# Changing a minibinder against regulatory protein zeste

The target was regulatory protein zeste from *Diabrotica virgifera virgifera*.

Target sequence: MSKSVLNGTKIIILKEIRDKKAILFGSFSDKLTKKDKIECWKTVHQKSTSLGLVPPNKDWTYSRDVFWQNLKKTTMKKVDNRRKTGSGGGTDSKFTEMDN

Starting binder sequence: SEELEKILEEIKDLVEDILEFVEEIEKRGGGGLPPEAQKENIRTDKILIEVLIPIAESMIDEAEDDPEIKKQAKKQIKLLKKMRKILKKILKNN

The predicted pose of the binder on its target:
């Protein structure tokens, strides 16, 4: 897959994640359950596999725990390298338990 | 190329959606602390901005012979960097 095609595929998945961010990353409530978040990650995962970003033999947890976390680590690594300005709180994206 | 034009259009769409969110927050959050759920929405879009900047920068490198794609990619990077500063300030102040 060429660099351009890979980047285009990533952007499509980023749009999908953003469209669903209120569910994927929202706080639990009567209207937002763990099942709702799982079903939403399954949808993102199905699209990711259909686009070739994620191996089709992985289940939906791969998209949440490996793909998304690796994207976050890459952006956090860039921010950490520029920590001279004292933005230390920006690296606390460590989600508790199973929500990312 | 047609691939780069398609990718640029996808970037422009995503940037537009993020910009609408940032403008809405800026108008409403003129000094107040956003709710915790709103902080997660802000953090998510900041992550997306941080991923989009290097992608758009790589398009400038790949669009060596296409000044229009370069121009549009540079425009998106400028918007992304401006939004990054706004969201960083909002998160830092609260």

All structures and outcomes here were computed rather than measured, so real binding may differ.

## Trial 1: p.Ile7Asn

The change p.Ile7Asn came out far ahead of the starting binder in the prediction. In the binder's first helix, Ile7 had rested against target Ser4 and Gly8. Asn7 instead hydrogen-bonded to the backbone and side chain of Ser4 and touched target Ile11. An amide probably suited this polar patch better than a hydrocarbon, which cannot form such bonds. The variant became the parent sequence.

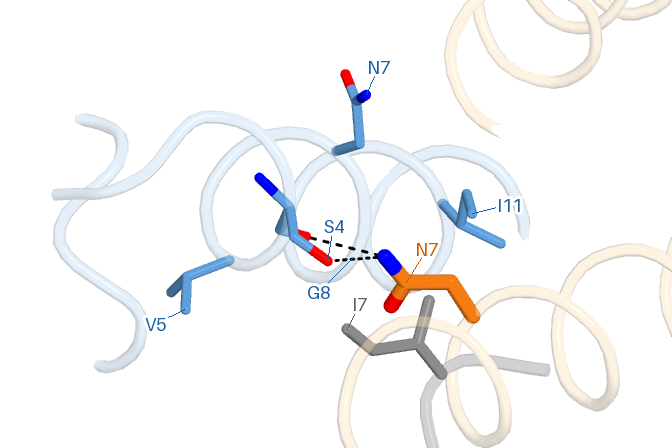
The change p.Ile7Asn, old side chain gray and new orange, with target Ser4, Gly8 and Ile11 in blue. The close-ups each come from a single predicted structure, whose polar contacts are dashed; the text follows the consensus of the predictions, so the two can differ.

## Trial 2: p.Asn41Leu and p.Ser58Asp

Together, p.Asn41Leu and p.Ser58Asp were predicted to be very harmful and were discarded. In the binder's second helix, Asn41 had lain against target Lys21, and Ser58 had hydrogen-bonded to target Asn7. The variant could not be placed reliably on the target, so its contacts were unknown, and this trial alone could not assign blame.

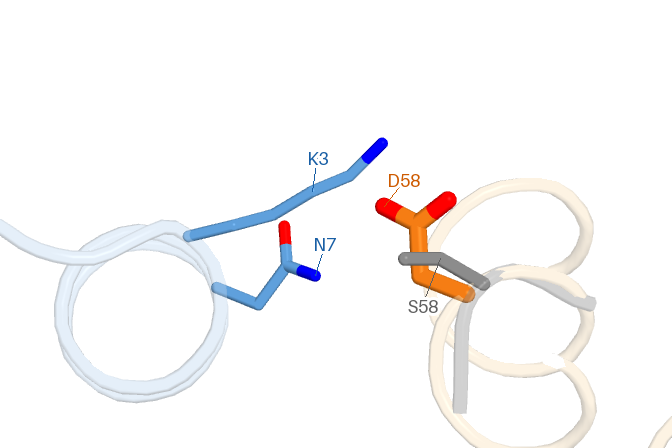
The change p.Ser58Asp, overlaid on the parent's pose, near target Lys3 and Asn7.

## Trial 3: p.Glu3His and p.Asn7Thr

The variant with p.Glu3His and p.Asn7Thr was inferior by the score and was dropped. Binder His3 touched target Val5, as glutamate had. Thr7 met target Gly8 but lacked the hydrogen bonds to Ser4, and binder Leu52 lost contact with target Leu14. Threonine, though polar, may have been too short to replace the amide.

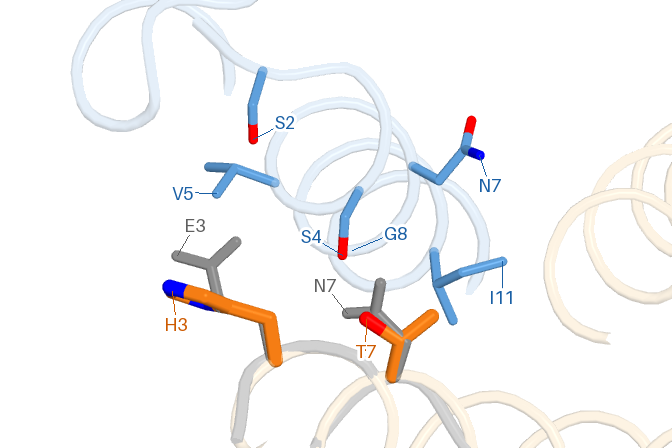
The changes p.Asn7Thr and p.Glu3His beside target Ser4, Val5 and Gly8.

## Trial 4: p.Ile47Met and p.Ile55Gln

Combining p.Ile47Met with p.Ile55Gln put the design far behind in the prediction, so neither was kept. On the second helix, Met47 retained isoleucine's contacts with target Trp68 and Lys72, although neighboring binder Leu48 lost Trp68. Ile55 had fitted against target Asn7, Lys10 and Ile11, whereas Gln55 only grazed Asn7 and Lys10. Poorer hydrophobic packing was a plausible cause, arising from either change or both.

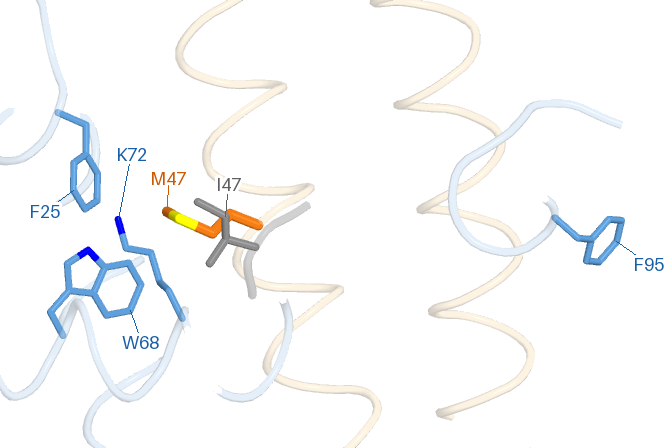
The change p.Ile47Met among target Phe25, Trp68, Lys72 and Phe95.

## Trial 5: p.Ser58Glu

On its own, p.Ser58Glu was predicted to be harmless but no real help. Glutamate hydrogen-bonded to target Asn7 as serine had, suggesting that the site tolerated extra length and charge. The parent sequence kept serine.

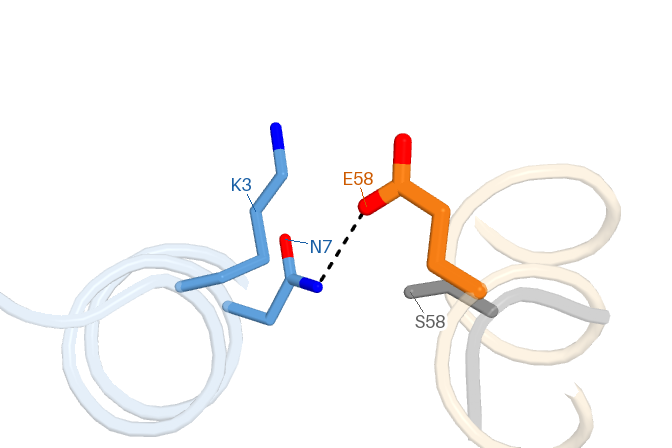
The change p.Ser58Glu beside target Lys3 and Asn7.

## Trial 6: p.Glu3Gln and p.Glu40His

The pair p.Glu3Gln and p.Glu40His was superior by the score, and both entered the parent sequence. Binder Gln3 kept the contact with target Val5 and added Ser4. On the second helix, Glu40 had touched target Phe25; His40 also reached Gly26 and hydrogen-bonded to Ser27 in the same loop. Binder Asn7 lost its bond to the Ser4 side chain.

Histidine offers a flat ring with polar nitrogens, which may have suited a loop bearing both aromatic and polar groups. Both changes also removed negative charge, however, and neither was tested alone.

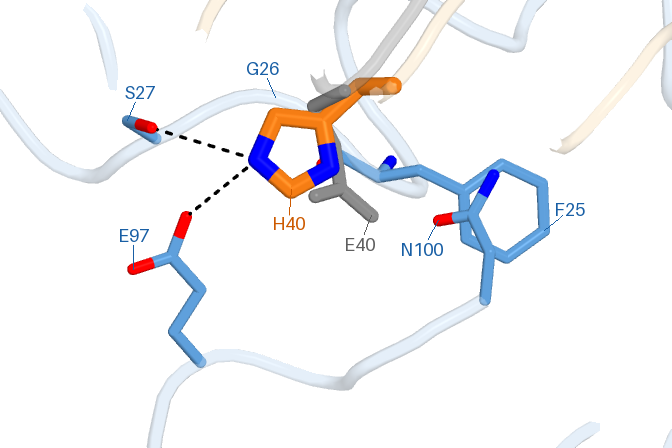
The change p.Glu40His with target Phe25, Gly26, Ser27, Glu97 and Asn100.

## Trial 7: p.Ser58Asp

The single change p.Ser58Asp came out about level in the prediction and was not adopted. Aspartate preserved the hydrogen bond to target Asn7 and added a salt bridge to target Lys3, whose benefit was perhaps offset by the cost of shedding water. This result cast suspicion on p.Asn41Leu in trial 2.

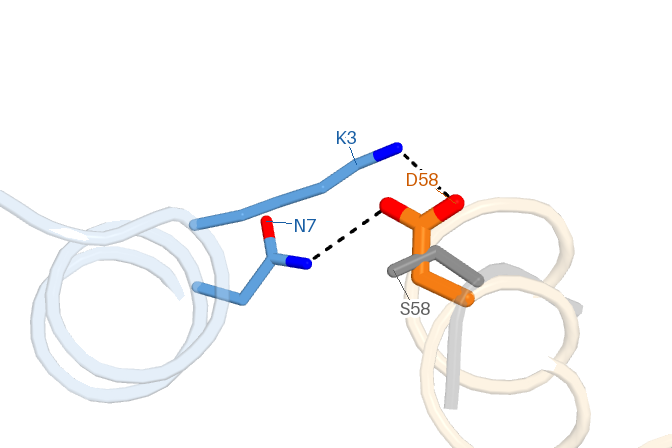
The change p.Ser58Asp next to target Lys3 and Asn7.

## Trial 8: p.Asn41Leu and p.Thr44Ile

With p.Asn41Leu and p.Thr44Ile, the design was far inferior by the score, and the parent sequence stood. Both original residues had touched target Lys21, and Thr44 had also met target Phe25 and hydrogen-bonded to Asn100. Isoleucine lacks threonine's hydroxyl, but no dependable arrangement of the complex emerged to show the consequences. With Leu41 again present, Ile44 could not be judged separately.

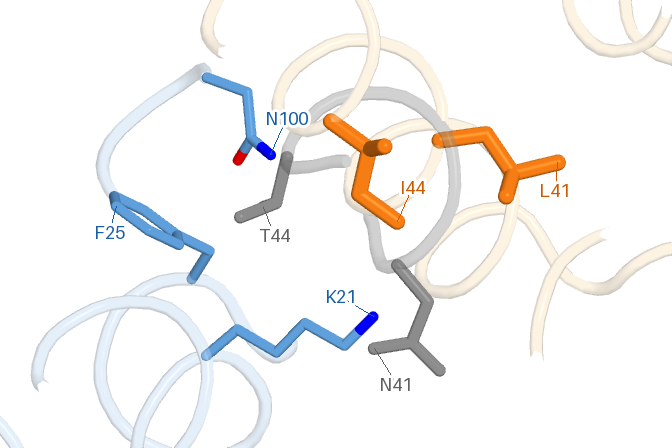
The changes p.Thr44Ile and p.Asn41Leu, overlaid on the parent's pose, near target Lys21, Phe25 and Asn100.

## Trial 9: p.Gln3Glu and p.Asn7Ile

Restoring two starting residues through p.Gln3Glu and p.Asn7Ile was predicted to be strongly harmful. Binder Glu3 only brushed target Ser4 and Val5, while Ile7 returned to Ser4 and Gly8 without the backbone hydrogen bond. Given trial 1, losing asparagine probably explained much of the decline. The parent sequence retained Gln3 and Asn7.

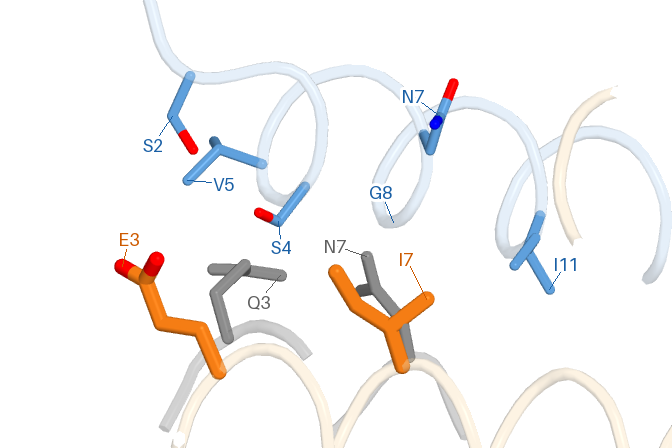
The changes p.Asn7Ile and p.Gln3Glu beside target Ser4, Val5 and Gly8.

## Trial 10: p.Ile11Ala and p.Val51Ile

The changes p.Ile11Ala and p.Val51Ile came out ahead in the prediction and were carried forward. On the second helix, Val51 had contacted target Leu14 and Leu71; the larger isoleucine also reached Trp68 and Thr75. On the first, alanine gave up most of the contact with target Ile11. Binder Asn7 also left that residue but regained its bond to the Ser4 side chain, and binder Glu10 gained a backbone hydrogen bond with target Lys15.

The extra carbon at position 51 may have filled hydrophobic space, or alanine may have let the first helix settle. The trial did not separate these possibilities.

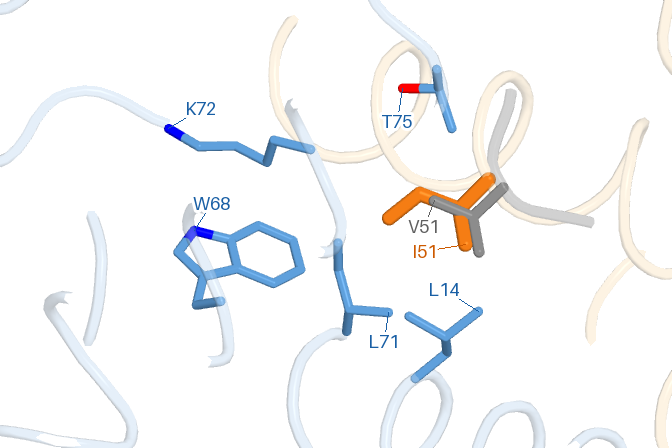
The change p.Val51Ile among target Leu14, Trp68, Leu71 and Thr75.

## Trial 11: p.Asn41Leu

Even alone, p.Asn41Leu fell far behind in the prediction and was rejected. The binder's placement again became uncertain, so this change could have sufficed to cause the declines in trials 2 and 8. In the parent sequence, Asn41 had simply leaned on target Lys21, a contact that did not explain so large an effect.

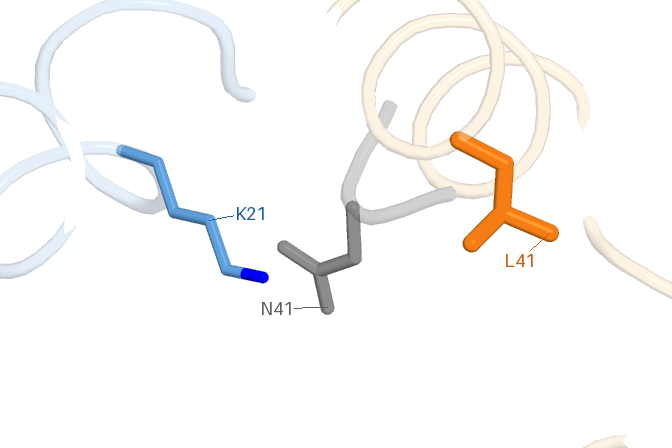
The change p.Asn41Leu, overlaid on the parent's pose, beside target Lys21.

## Trial 12: p.Asp17Glu and p.Ile25Ala

The first-helix changes p.Asp17Glu and p.Ile25Ala were roughly neutral by the score and were not kept. Glu17 preserved a backbone hydrogen bond with target Arg18 and added a salt bridge to it, but also approached the negative target Asp19. Attraction and repulsion may have canceled. Binder position 25 had no consistent target contact with either side chain.

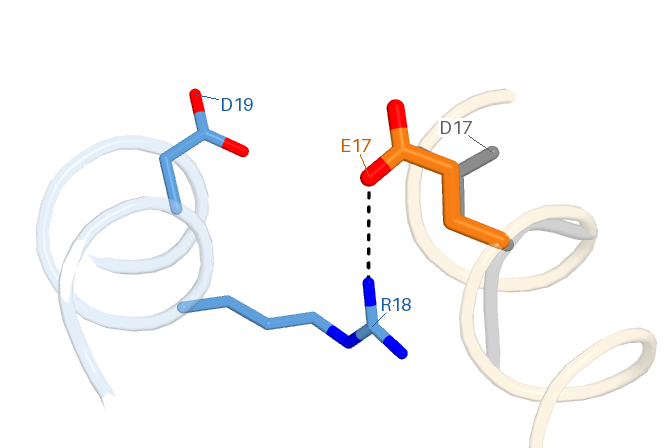
The change p.Asp17Glu near target Arg18 and Asp19.

## Trial 13: p.Asp17Asn

Little separated p.Asp17Asn from the parent sequence in the prediction, and aspartate stayed. The backbone hydrogen bond with target Arg18 survived, and binder Asp13 gained packing against target Lys15. A negative charge at position 17 therefore seemed dispensable.

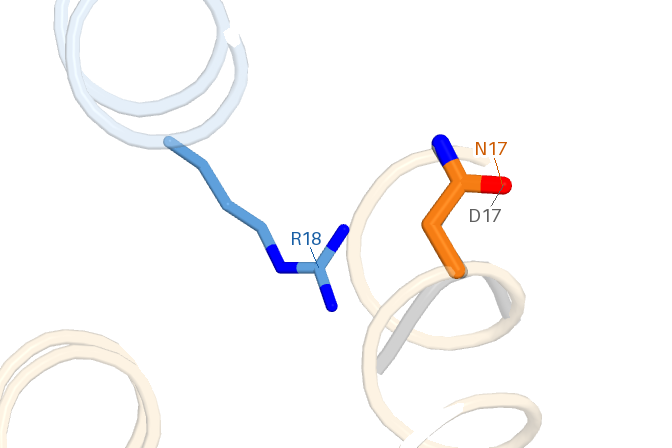
The change p.Asp17Asn beside target Arg18.

## Trial 14: p.Glu50Ala

Shortening a second-helix side chain with p.Glu50Ala was predicted to be harmless, though it was not adopted. Glutamate had rested on target Thr75, which alanine scarcely reached, and binder Arg43 lost contact with target Asn100. Neither contact appeared to contribute much.

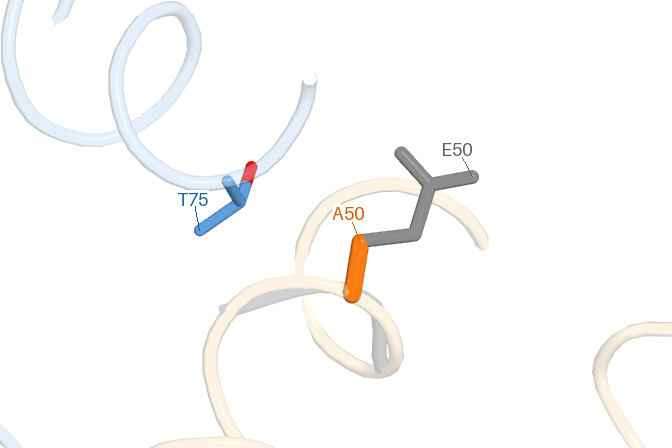
The change p.Glu50Ala next to target Thr75.

## Trial 15: p.Glu50Tyr and p.Ser58Gln

The combination of p.Glu50Tyr and p.Ser58Gln roughly tied with the parent sequence by the score and did not replace it. Tyr50 touched target Lys94 as well as Thr75, and Gln58 maintained the hydrogen bond to target Asn7. Other contacts shifted, including a new salt bridge from binder Lys46 to target Glu97. A busier interface did not bring stronger predicted binding.

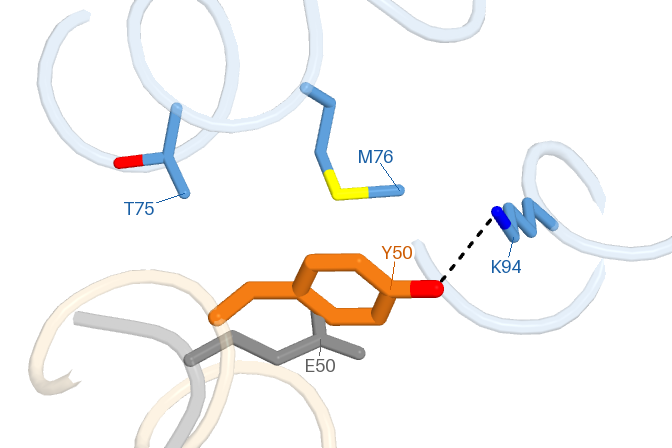
The change p.Glu50Tyr with target Thr75, Met76 and Lys94.

## Trial 16: p.Asp17Glu and p.Asp45Glu

Lengthening two acidic side chains with p.Asp17Glu and p.Asp45Glu left the prediction about level, and neither was retained. Glu17 again paired with target Arg18 while nearing Asp19. On the second helix, Glu45 preserved the salt bridges to target Arg18 and Lys21, suggesting that either acid could serve. Binder Asn41 lost its contact with Lys21, and Leu48 its contact with target Trp68, without an evident net cost.

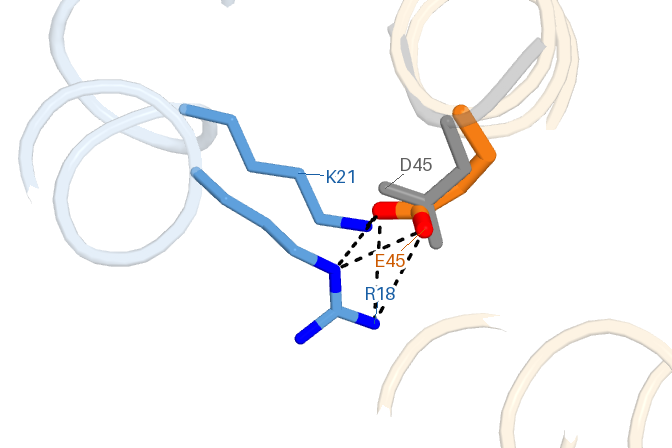
The change p.Asp45Glu beside target Arg18 and Lys21.

## Trial 17: p.Ala11Phe and p.Ser58Asp

Together, p.Ala11Phe and p.Ser58Asp were predicted to be neither helpful nor harmful, leaving the parent sequence in place. Phenylalanine restored the packing against target Ile11 that alanine had largely lacked, and Asp58 again formed a salt bridge to target Lys3. Since Asp58 alone had been neutral, binder position 11 appeared to accept both small and bulky nonpolar residues.

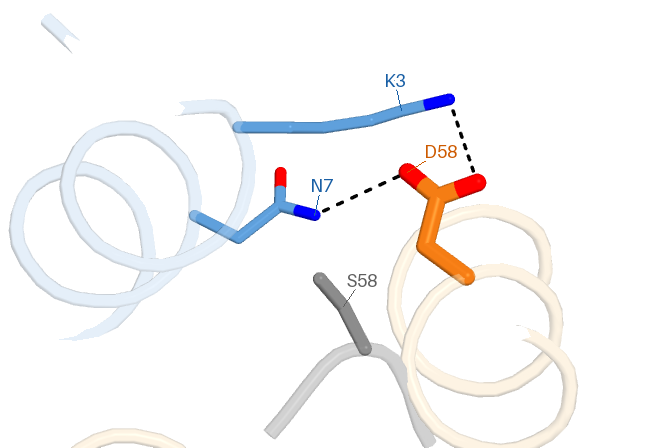
The change p.Ser58Asp with target Lys3 and Asn7.

## Trial 18: p.Glu10Leu

By the score, p.Glu10Leu made little difference, and it was set aside. This first-helix position exchanged its salt bridge and backbone hydrogen bond with target Lys15 for nonpolar contact with target Ile11 and Ile12. Binder Asp13 also lost its bridge to Lys15, while Asp17 gained one. The new interactions may have compensated for the old.

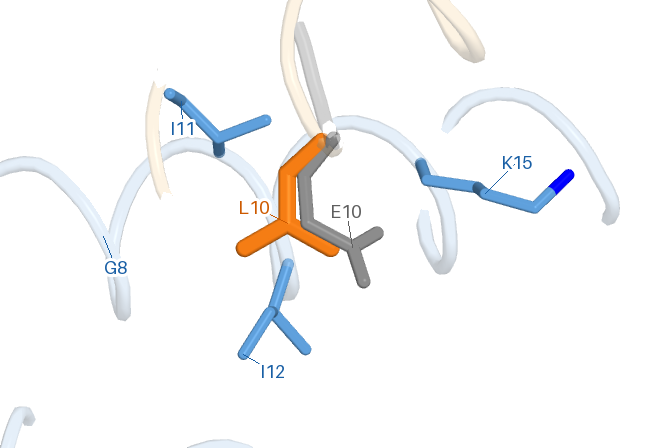
The change p.Glu10Leu among target Gly8, Ile11, Ile12 and Lys15.

## Trial 19: p.Arg84Tyr

The third-helix change p.Arg84Tyr came out about even in the prediction and was not carried forward. Neither side chain engaged the target consistently. Binder Arg43, Thr44 and Ile47 all lost contact with target Asn100, suggesting that this terminal residue mattered little.

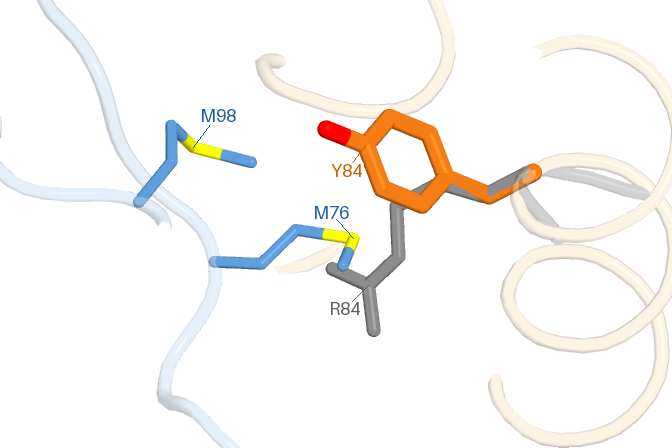
The change p.Arg84Tyr, with the parent overlaid on the variant's pose, and target Met76 and Met98.

## The final design

The best design was the parent sequence established in trial 10, carrying p.Glu3Gln, p.Ile7Asn, p.Ile11Ala, p.Glu40His and p.Val51Ile. It came out far ahead of the starting binder, with a confidently predicted interface.

Final sequence: SEQLEKNLEEAKDLVEDILEFVEEIEKRGGGGLPPEAQKHNIRTDKILIEILIPIAESMIDEAEDDPEIKKQAKKQIKLLKKMRKILKKILKNN

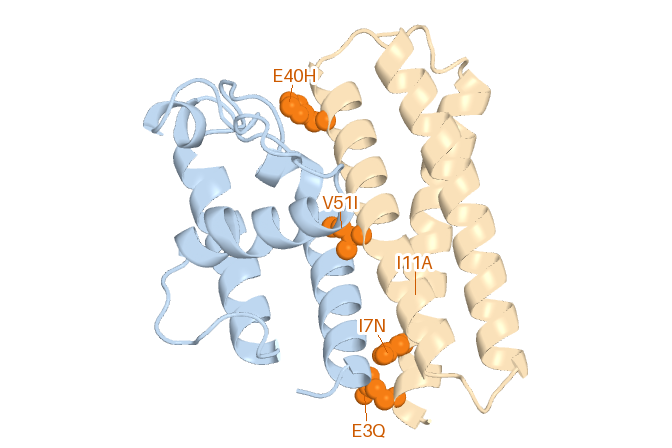
The final complex, target pale blue and binder pale orange, with side chains that differ from the start as orange spheres.

## What this target wants from a binder

The predictions most clearly favored asparagine at binder positions 7 and 41. Asn7 hydrogen-bonded to target Ser4, whereas the preference for Asn41 over leucine remained unexplained.

They also favored a hydrophobic face of Ile47, Leu48, Ile51 and Ile55 against target Ile11, Leu14, Trp68 and Leu71. Beside it, either acid at position 45 paired with target Arg18 and Lys21. Gln3 with His40, and Ala11 with Ile51, were favored as pairs. Positions 10, 11, 17, 25, 50, 58 and 84 tolerated the alternatives tried, although only polar residues were tested at 58.

The predictions argued against isoleucine at 7 and leucine at 41, and against the pairs His3 with Thr7 and Met47 with Gln55. Overall, they favored preserving the two asparagines and the branched hydrophobic face, while extra salt bridges brought no clear gain.